The target is a Helicobacter protein containing a pyridoxamine 5'-phosphate oxidase N-terminal domain, and the binder is a 67-residue minibinder.

Target sequence: MEKLQEIMSFLESNRIQIFSTSVDNKPVSRPIGSAALCNGRIWYCMNNDKPMFKQLQDNPNVCICVCGSDFSWIRIYARVVFSDDKLIKNMYMQRPNSSFKSVDDPRFSVFYLSEIRAEIHIKGETKVIEID

Starting binder: QIPYNDGGVSYYEIAIHFLRQRIRFLNIVKKELKEKGKSTKKVKKLIKEAKKAKKEVEKEMKEAEKQ

Backbone model:
């Protein structure tokens, strides 16, 4: 939990990260901003009619990267696990700018990160955090 | 009406993010200037301008959500 909170603290301080997926062994990246820590996991939400959803179905291995305003940065390798978790969906709906109106919206998808390896880079030093 | 990218992030959210990060960086510069006994007048002005711009983007985003 403490290691997971250290990772999430970085993501909260740097709310928009670059999220990379694969298409036929080639990387594809886009900004993402839905990271949230809940029930011992880092979650994201997404609209499942976007290209990223099929990409994650085909290959759930991802890389997440963001630079901080103090010149630190993090790189996270993880495996995405989709879940029809209505408690997590309800959490996202309570956020002020939620575009989802119902946990039953068929486009509403949530996933969490598993098999986490995070590299935190501060002043030329790298700290590695691994969470299964 | 707001266009969202593949990861669910809009142009407005990207702009807000960069303005937030600019304000954080300028506050670091301001602290360093104070510690060295140097004027913070210019950096304070830049912070105020960035905060104003961020509020304007937030307002535009809310107006776009109504459409």

The site includes the target's S13 to I16 stretch, strand residues R30 to I32, the K50 to M52 segment and a patch from S69 to F71. The binder meets it with its N-terminal loop and first helix. All structures and binding effects here are predicted by computer, with nothing measured at the bench. Each design is compared with the reference, meaning the best design up to that point.

## Design 1: H17Y, R20E

With H17Y and R20E in place, the binder is predicted to bind better. Both sit in its first helix. H17 rests against target N14 and I16, and the larger tyrosine reaches R15 as well. Binder R20 puts a positive charge near that same arginine, whereas E20 forms a salt bridge with it.

Broader packing and the swap of repulsion for attraction probably outweigh the loss of two other contacts, binder V9 with I16 and binder Q21 with N14. Either mutation could be responsible, and both go into the new reference.

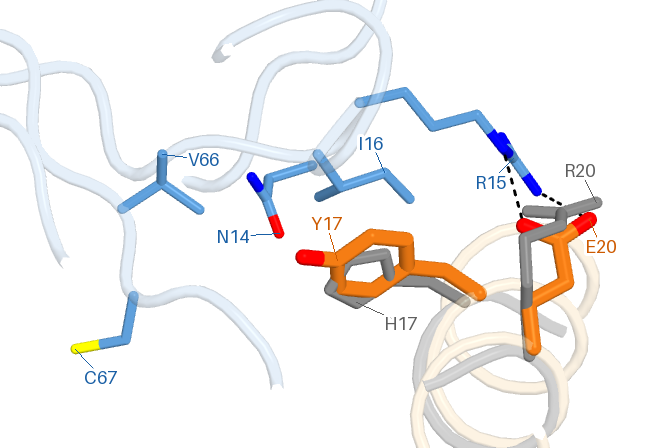
H17Y and R20E near N14, R15 and I16, with old side chains gray, new ones orange and target residues blue. Each close-up shows one of several predicted models, with close polar atoms joined by dashes; the discussion ignores those that don't recur across predictions.

## Design 2: V9W, E13L, Y17S, E65N

Predicted affinity worsens with V9W, E13L, Y17S and E65N. The model cannot place this binder reliably, so the new contacts are unknown. In the reference, loop residue V9 nestles against target P31 and I32, while E13 and E65 only graze the target. Tryptophan may be too bulky at 9, and serine gives up the ring at 17, but the effects cannot be separated.

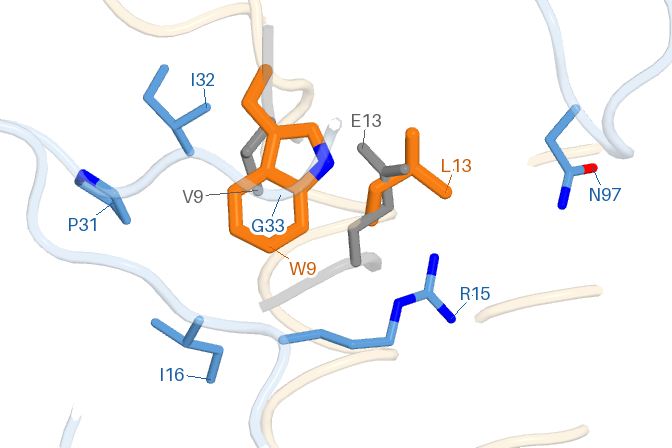
V9W and E13L, shown with target R15, I16, P31 and I32.

## Design 3: E13Q

Versus the reference, E13Q is expected to bind about equally well. Glutamate and glutamine both just brush target R15 and I16, so the charge at this first-helix position seems to matter little. The reference keeps E13.

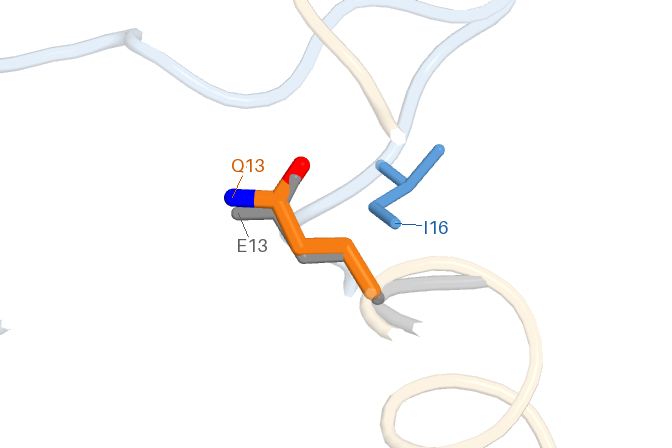
E13Q beside target I16.

## Design 4: Y4K

In the Y4K variant, predicted recognition of the target improves. This loop position already hydrogen bonds to target K50 through its backbone. Lysine keeps that bond and adds one to target S99. Its long, flexible side chain ends in a good donor, which plausibly explains the gain. K4 is carried forward.

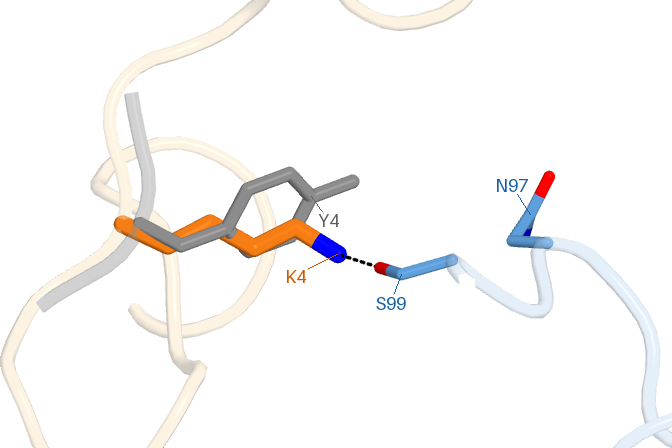
Y4K with target N97 and S99.

## Design 5: E20R, R24E

E20R with R24E compromises predicted affinity. Arginine at 20 loses the salt bridge to target R15 and only skims E12, S13 and R15. One helical turn along, R24 lies against target S13 and hydrogen bonds to its backbone, while E24 leans on S69 instead. Glutamate cannot donate to a backbone carbonyl as arginine can.

Contacts also shuffle around binder V9, I14 and Q21, but the lost bonds at 20 and 24 are the likelier cause. Neither mutation is kept.

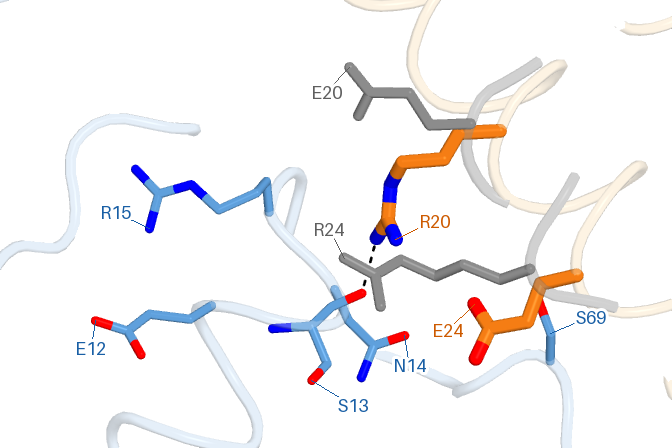
R24E and E20R near target E12, S13, R15 and S69.

## Design 6: F18M, R24K

Carrying F18M and R24K, the binder is modelled as binding better. Neither residue at 18 makes lasting contact with the target. K24 retains the hydrogen bond to the S13 backbone, though not arginine's packing there, and binder I14 now settles against target P31. These small shifts do not clearly explain the gain or assign it to either mutation. Both join the reference.

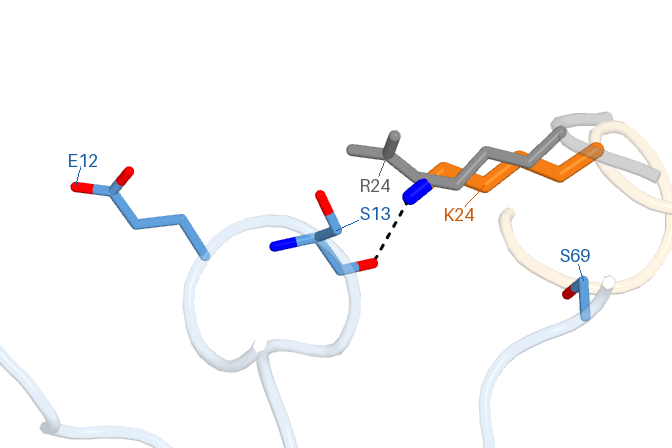
R24K with target E12, S13 and S69.

## Design 7: Q1G, N5G, E13D, F25Y

Computed affinity improves with Q1G, N5G, E13D and F25Y. Position 1 stays clear of the target, and position 13 still only grazes I16. Y25 lies against target F71 as F25 does, preserving an aromatic pairing. G5 gives up asparagine's hydrogen bond to the P31 backbone and just brushes K50, while binder I14 loosens from P31.

The contacts do not account for the improvement. Glycine might let the loop settle more comfortably, but that is a guess. All four mutations are carried forward.

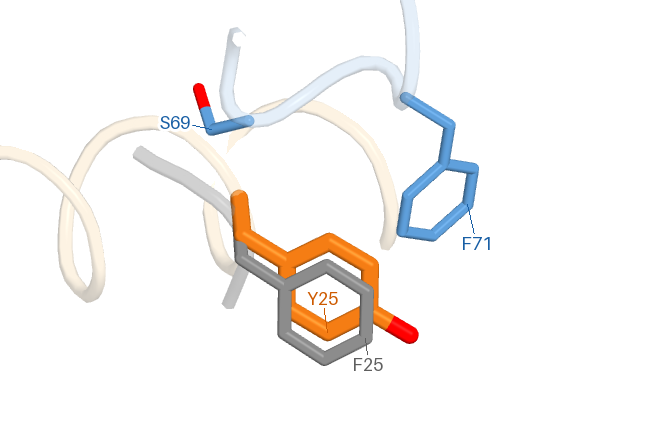
F25Y near target S69 and F71.

## Design 8: I2V, L46E

Compared with the reference, I2V plus L46E is predicted to bind about as well. Position 2 is in the N-terminal loop and 46 is in the second helix. Neither engages the target before or after, which fits the flat result. The reference stands.

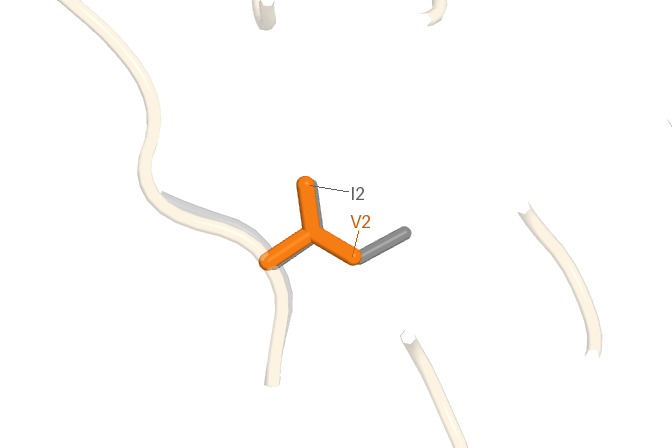
I2V, with no target residue close enough to draw.

## Design 9: Y17L, K24A

In the variant with Y17L and K24A, modelled recognition is far poorer. Leucine keeps tyrosine's contact with target I16 but loses N14 and R15. Alanine cannot make lysine's hydrogen bond to the S13 backbone and merely grazes S69. Binder Q21 also loses its bond to N14, which is present again in the current reference. Releasing so much of one target stretch probably explains the large drop, and the pair is discarded.

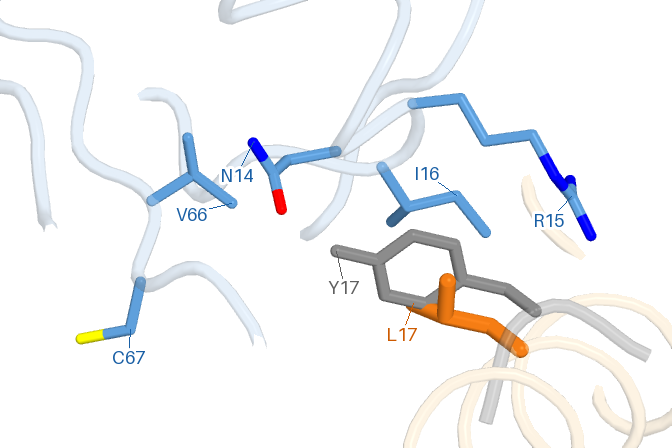
Y17L near target N14, R15 and I16.

## Design 10: I2V, M61F

I2V with M61F leaves predicted affinity essentially unaltered. Position 2 remains out of contact, and in the second helix phenylalanine finds no more of a partner than methionine does. Extra hydrophobic surface seems to offer little when it does not reach the target. Neither mutation is retained.

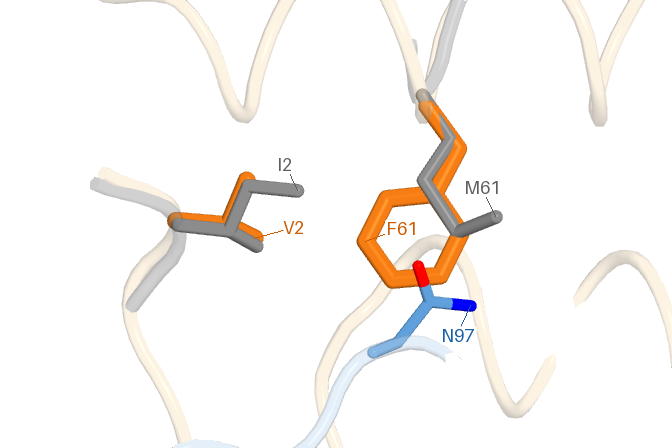
M61F and I2V, with target N97 drawn.

## Design 11: G37A, E56K

With G37A and E56K, the binder is expected to bind about the same. G37 is in the loop between the helices and E56 is in the second helix. Old and new residues alike stay off the target, which probably explains why even a charge reversal hardly registers. The reference is unchanged.

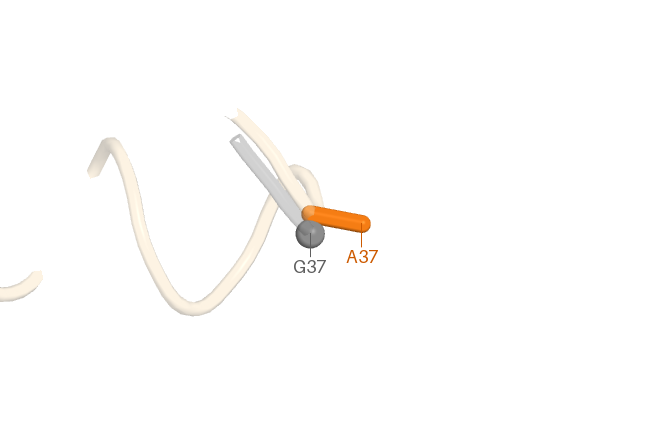
G37A, with no target residue near enough to show.

## Design 12: Y17F, K24E

Predicted affinity falls with Y17F and K24E. Phenylalanine preserves tyrosine's packing against target N14, R15 and I16. E24 trades the S13 backbone hydrogen bond for contact with S69, as in design 5. That makes position 24 the stronger suspect, although a role for the tyrosine hydroxyl cannot be excluded. Both mutations are dropped.

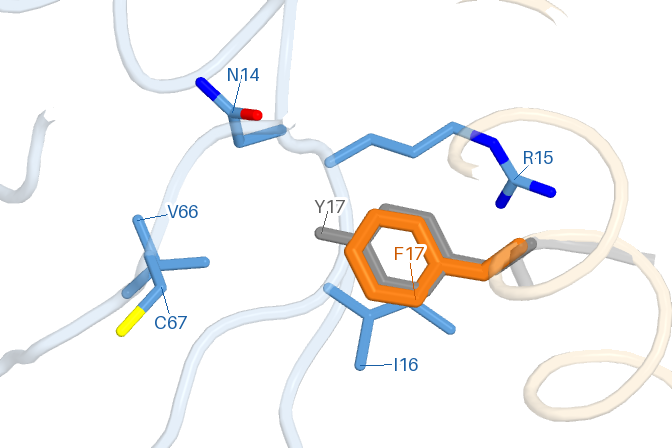
Y17F alongside target N14, R15 and I16.

## Design 13: D13E, Y17H

Against the reference, D13E with Y17H is computed to bind worse. Both restore starting residues. Position 13 grazes target I16 either way, while histidine holds N14 and I16 but loses R15. Binder V9 regains contact with I16, apparently without making up the difference. The smaller ring is the likelier cause, and the reference keeps D13 and Y17.

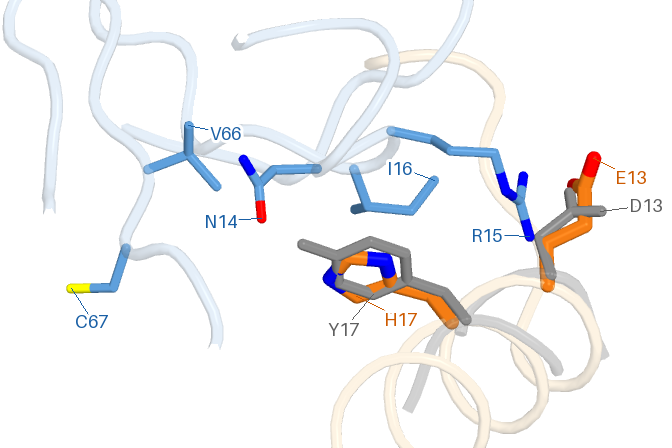
Y17H and D13E, with target N14, R15 and I16.

## Design 14: Y17H, Q21M

The Y17H and Q21M variant shows poorer predicted recognition. Histidine again misses target R15, and binder V9 again picks up I16. Methionine lacks the amide that lets Q21 hydrogen bond to target N14, and position 21 instead bonds to S69 through its backbone. Either loss could contribute, and neither mutation is kept.

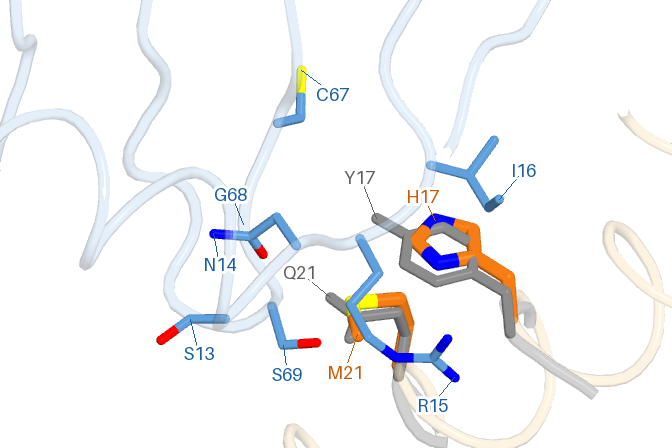
Q21M and Y17H near target N14, R15, I16 and S69.

## Design 15: Y17K, Y25M

Y17K with Y25M severely compromises predicted affinity. K17 holds only target I16, losing N14 and R15, and brings a positive charge into the neighbourhood of that arginine. M25 loses the contact with target F71, and binder Q21 lets go of N14. Flexible chains appear to be poor substitutes for these rings, though their separate costs are unknown. The reference stays.

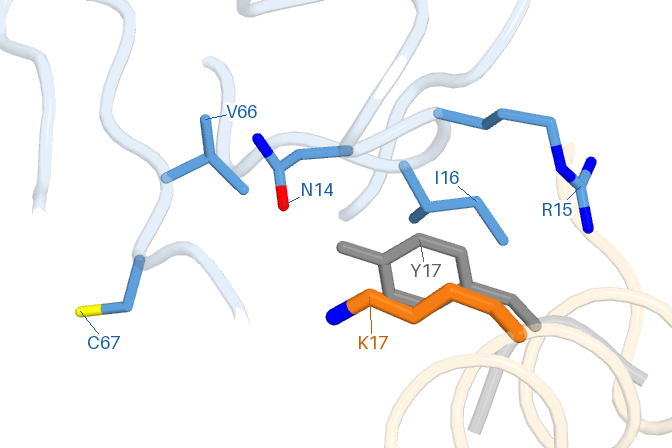
Y17K beside target N14, R15 and I16.

## Design 16: I2V

With I2V alone, the binder is predicted to bind about the same. Neither side chain has a steady partner on the target. This suggests that the flat results in designs 8 and 10 do not hide opposing effects. I2 is retained.

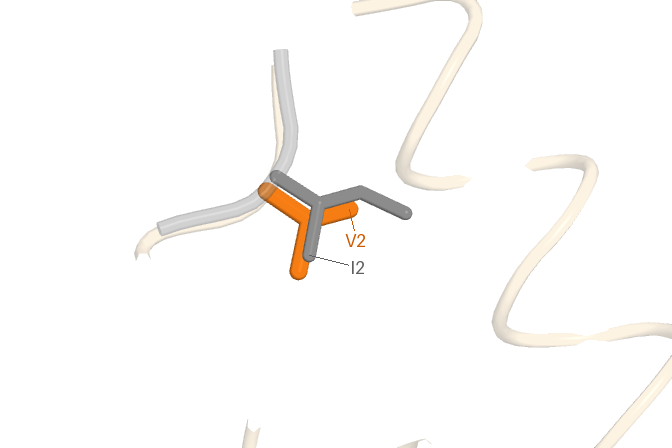
I2V, with no target residue within drawing range.

## Design 17: K4S, D6E, K24Y, M61Q

Computed affinity worsens sharply with K4S, D6E, K24Y and M61Q. The short serine loses the hydrogen bonds to target K50 and S99, and only brushes K50. Y24 rests on S69 instead of bonding to the S13 backbone, and binder Q21 switches from N14 to that backbone.

In the loop, E6 keeps what D6 has: packing against target R30, P51 and M52, a salt bridge to R30 and a hydrogen bond to the M52 backbone. Position 61 stays out of contact. This points toward positions 4 and 24, without clearing D6E. None is carried forward.

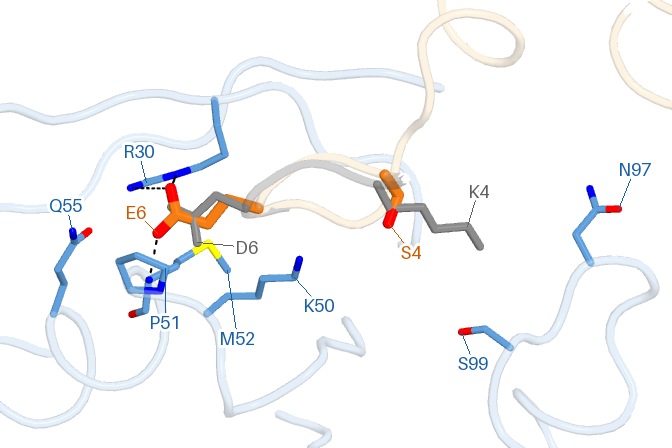
D6E and K4S with target R30, K50, P51, M52 and S99.

## Design 18: D6K, Y17W, K24P, E65R

Versus the reference, D6K, Y17W, K24P and E65R together are predicted to bind far worse. No trustworthy bound arrangement emerges, so any explanation rests on the old contacts. Lysine replaces the acid that pairs with target R30, tryptophan may crowd the N14 to I16 surface, and proline removes the donor to S13 while probably disturbing the helix. E65 only grazes target N97 to begin with. The set is rejected.

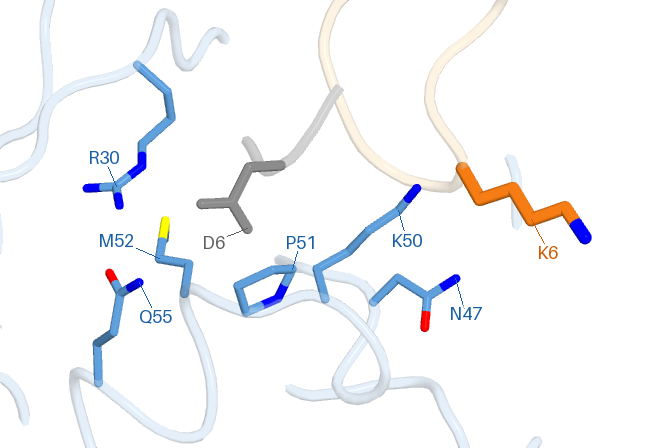
D6K laid onto the reference pose, with target R30, K50, P51 and M52.

## Design 19: I14V, Y17V, E20Y, Q21S

In the variant with I14V, Y17V, E20Y and Q21S, expected recognition is far poorer. V14 keeps a glancing contact with target I16 but not P31. V17 touches R15 and I16 but loses N14. Y20 forfeits the R15 salt bridge and merely skims S13. S21 hydrogen bonds to S69 instead of N14, and binder K24 also comes to lie against S69. These new contacts apparently cannot replace the hold on N14 and R15, so the reference stands.

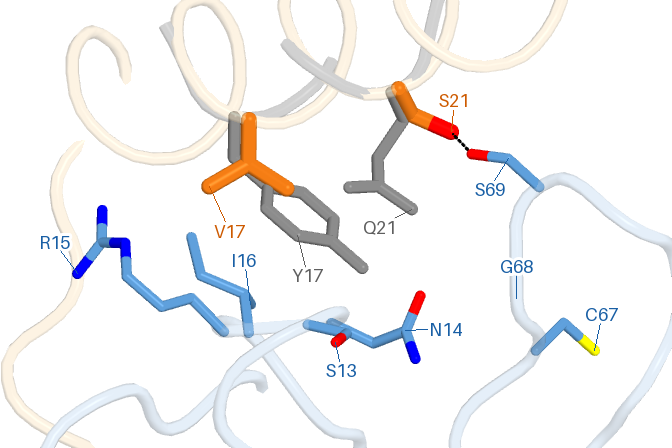
Y17V and Q21S near target N14, R15, I16 and S69.

## What this target wants

The best overall is design 7, which has a confidently modelled interface and is predicted to bind far better than the start. It carries Q1G, Y4K, N5G, E13D, H17Y, F18M, R20E, R24K and F25Y.

Final binder: GIPKGDGGVSYYDIAIYMLEQRIKYLNIVKKELKEKGKSTKKVKKLIKEAKKAKKEVEKEMKEAEKQ

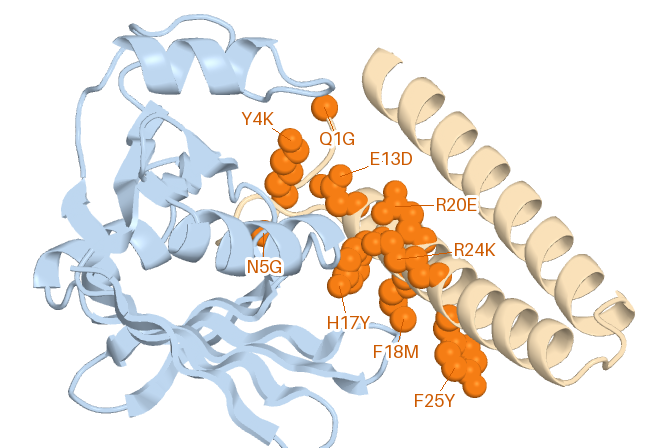
The final complex, with the target pale blue, the binder pale orange and side chains that differ from the start as orange spheres.

In the binder's loop, the predictions favor lysine at 4 to reach target S99, aspartate at 6 against R30, P51 and M52, and a compact hydrophobic residue such as valine at 9 against P31 and I32. Of these, only the lysine is tested in isolation.

Along the first helix, they favor tyrosine at 17 spanning target N14 to I16, glutamate at 20 opposite R15, glutamine at 21 for N14, and a long, basic donor such as lysine at 24 for the S13 backbone. An aromatic residue at 25 meets target F71, and binder I28 rests against D70.

The predictions argue against positive charge facing R15 or R30, small or non-aromatic residues at 17, and giving up the bonds to S13 and N14 for contacts with S69, though this evidence comes from combined mutations. The substitutions tried away from the interface, at 2, 37, 46, 56 and 61, offer no predicted gain.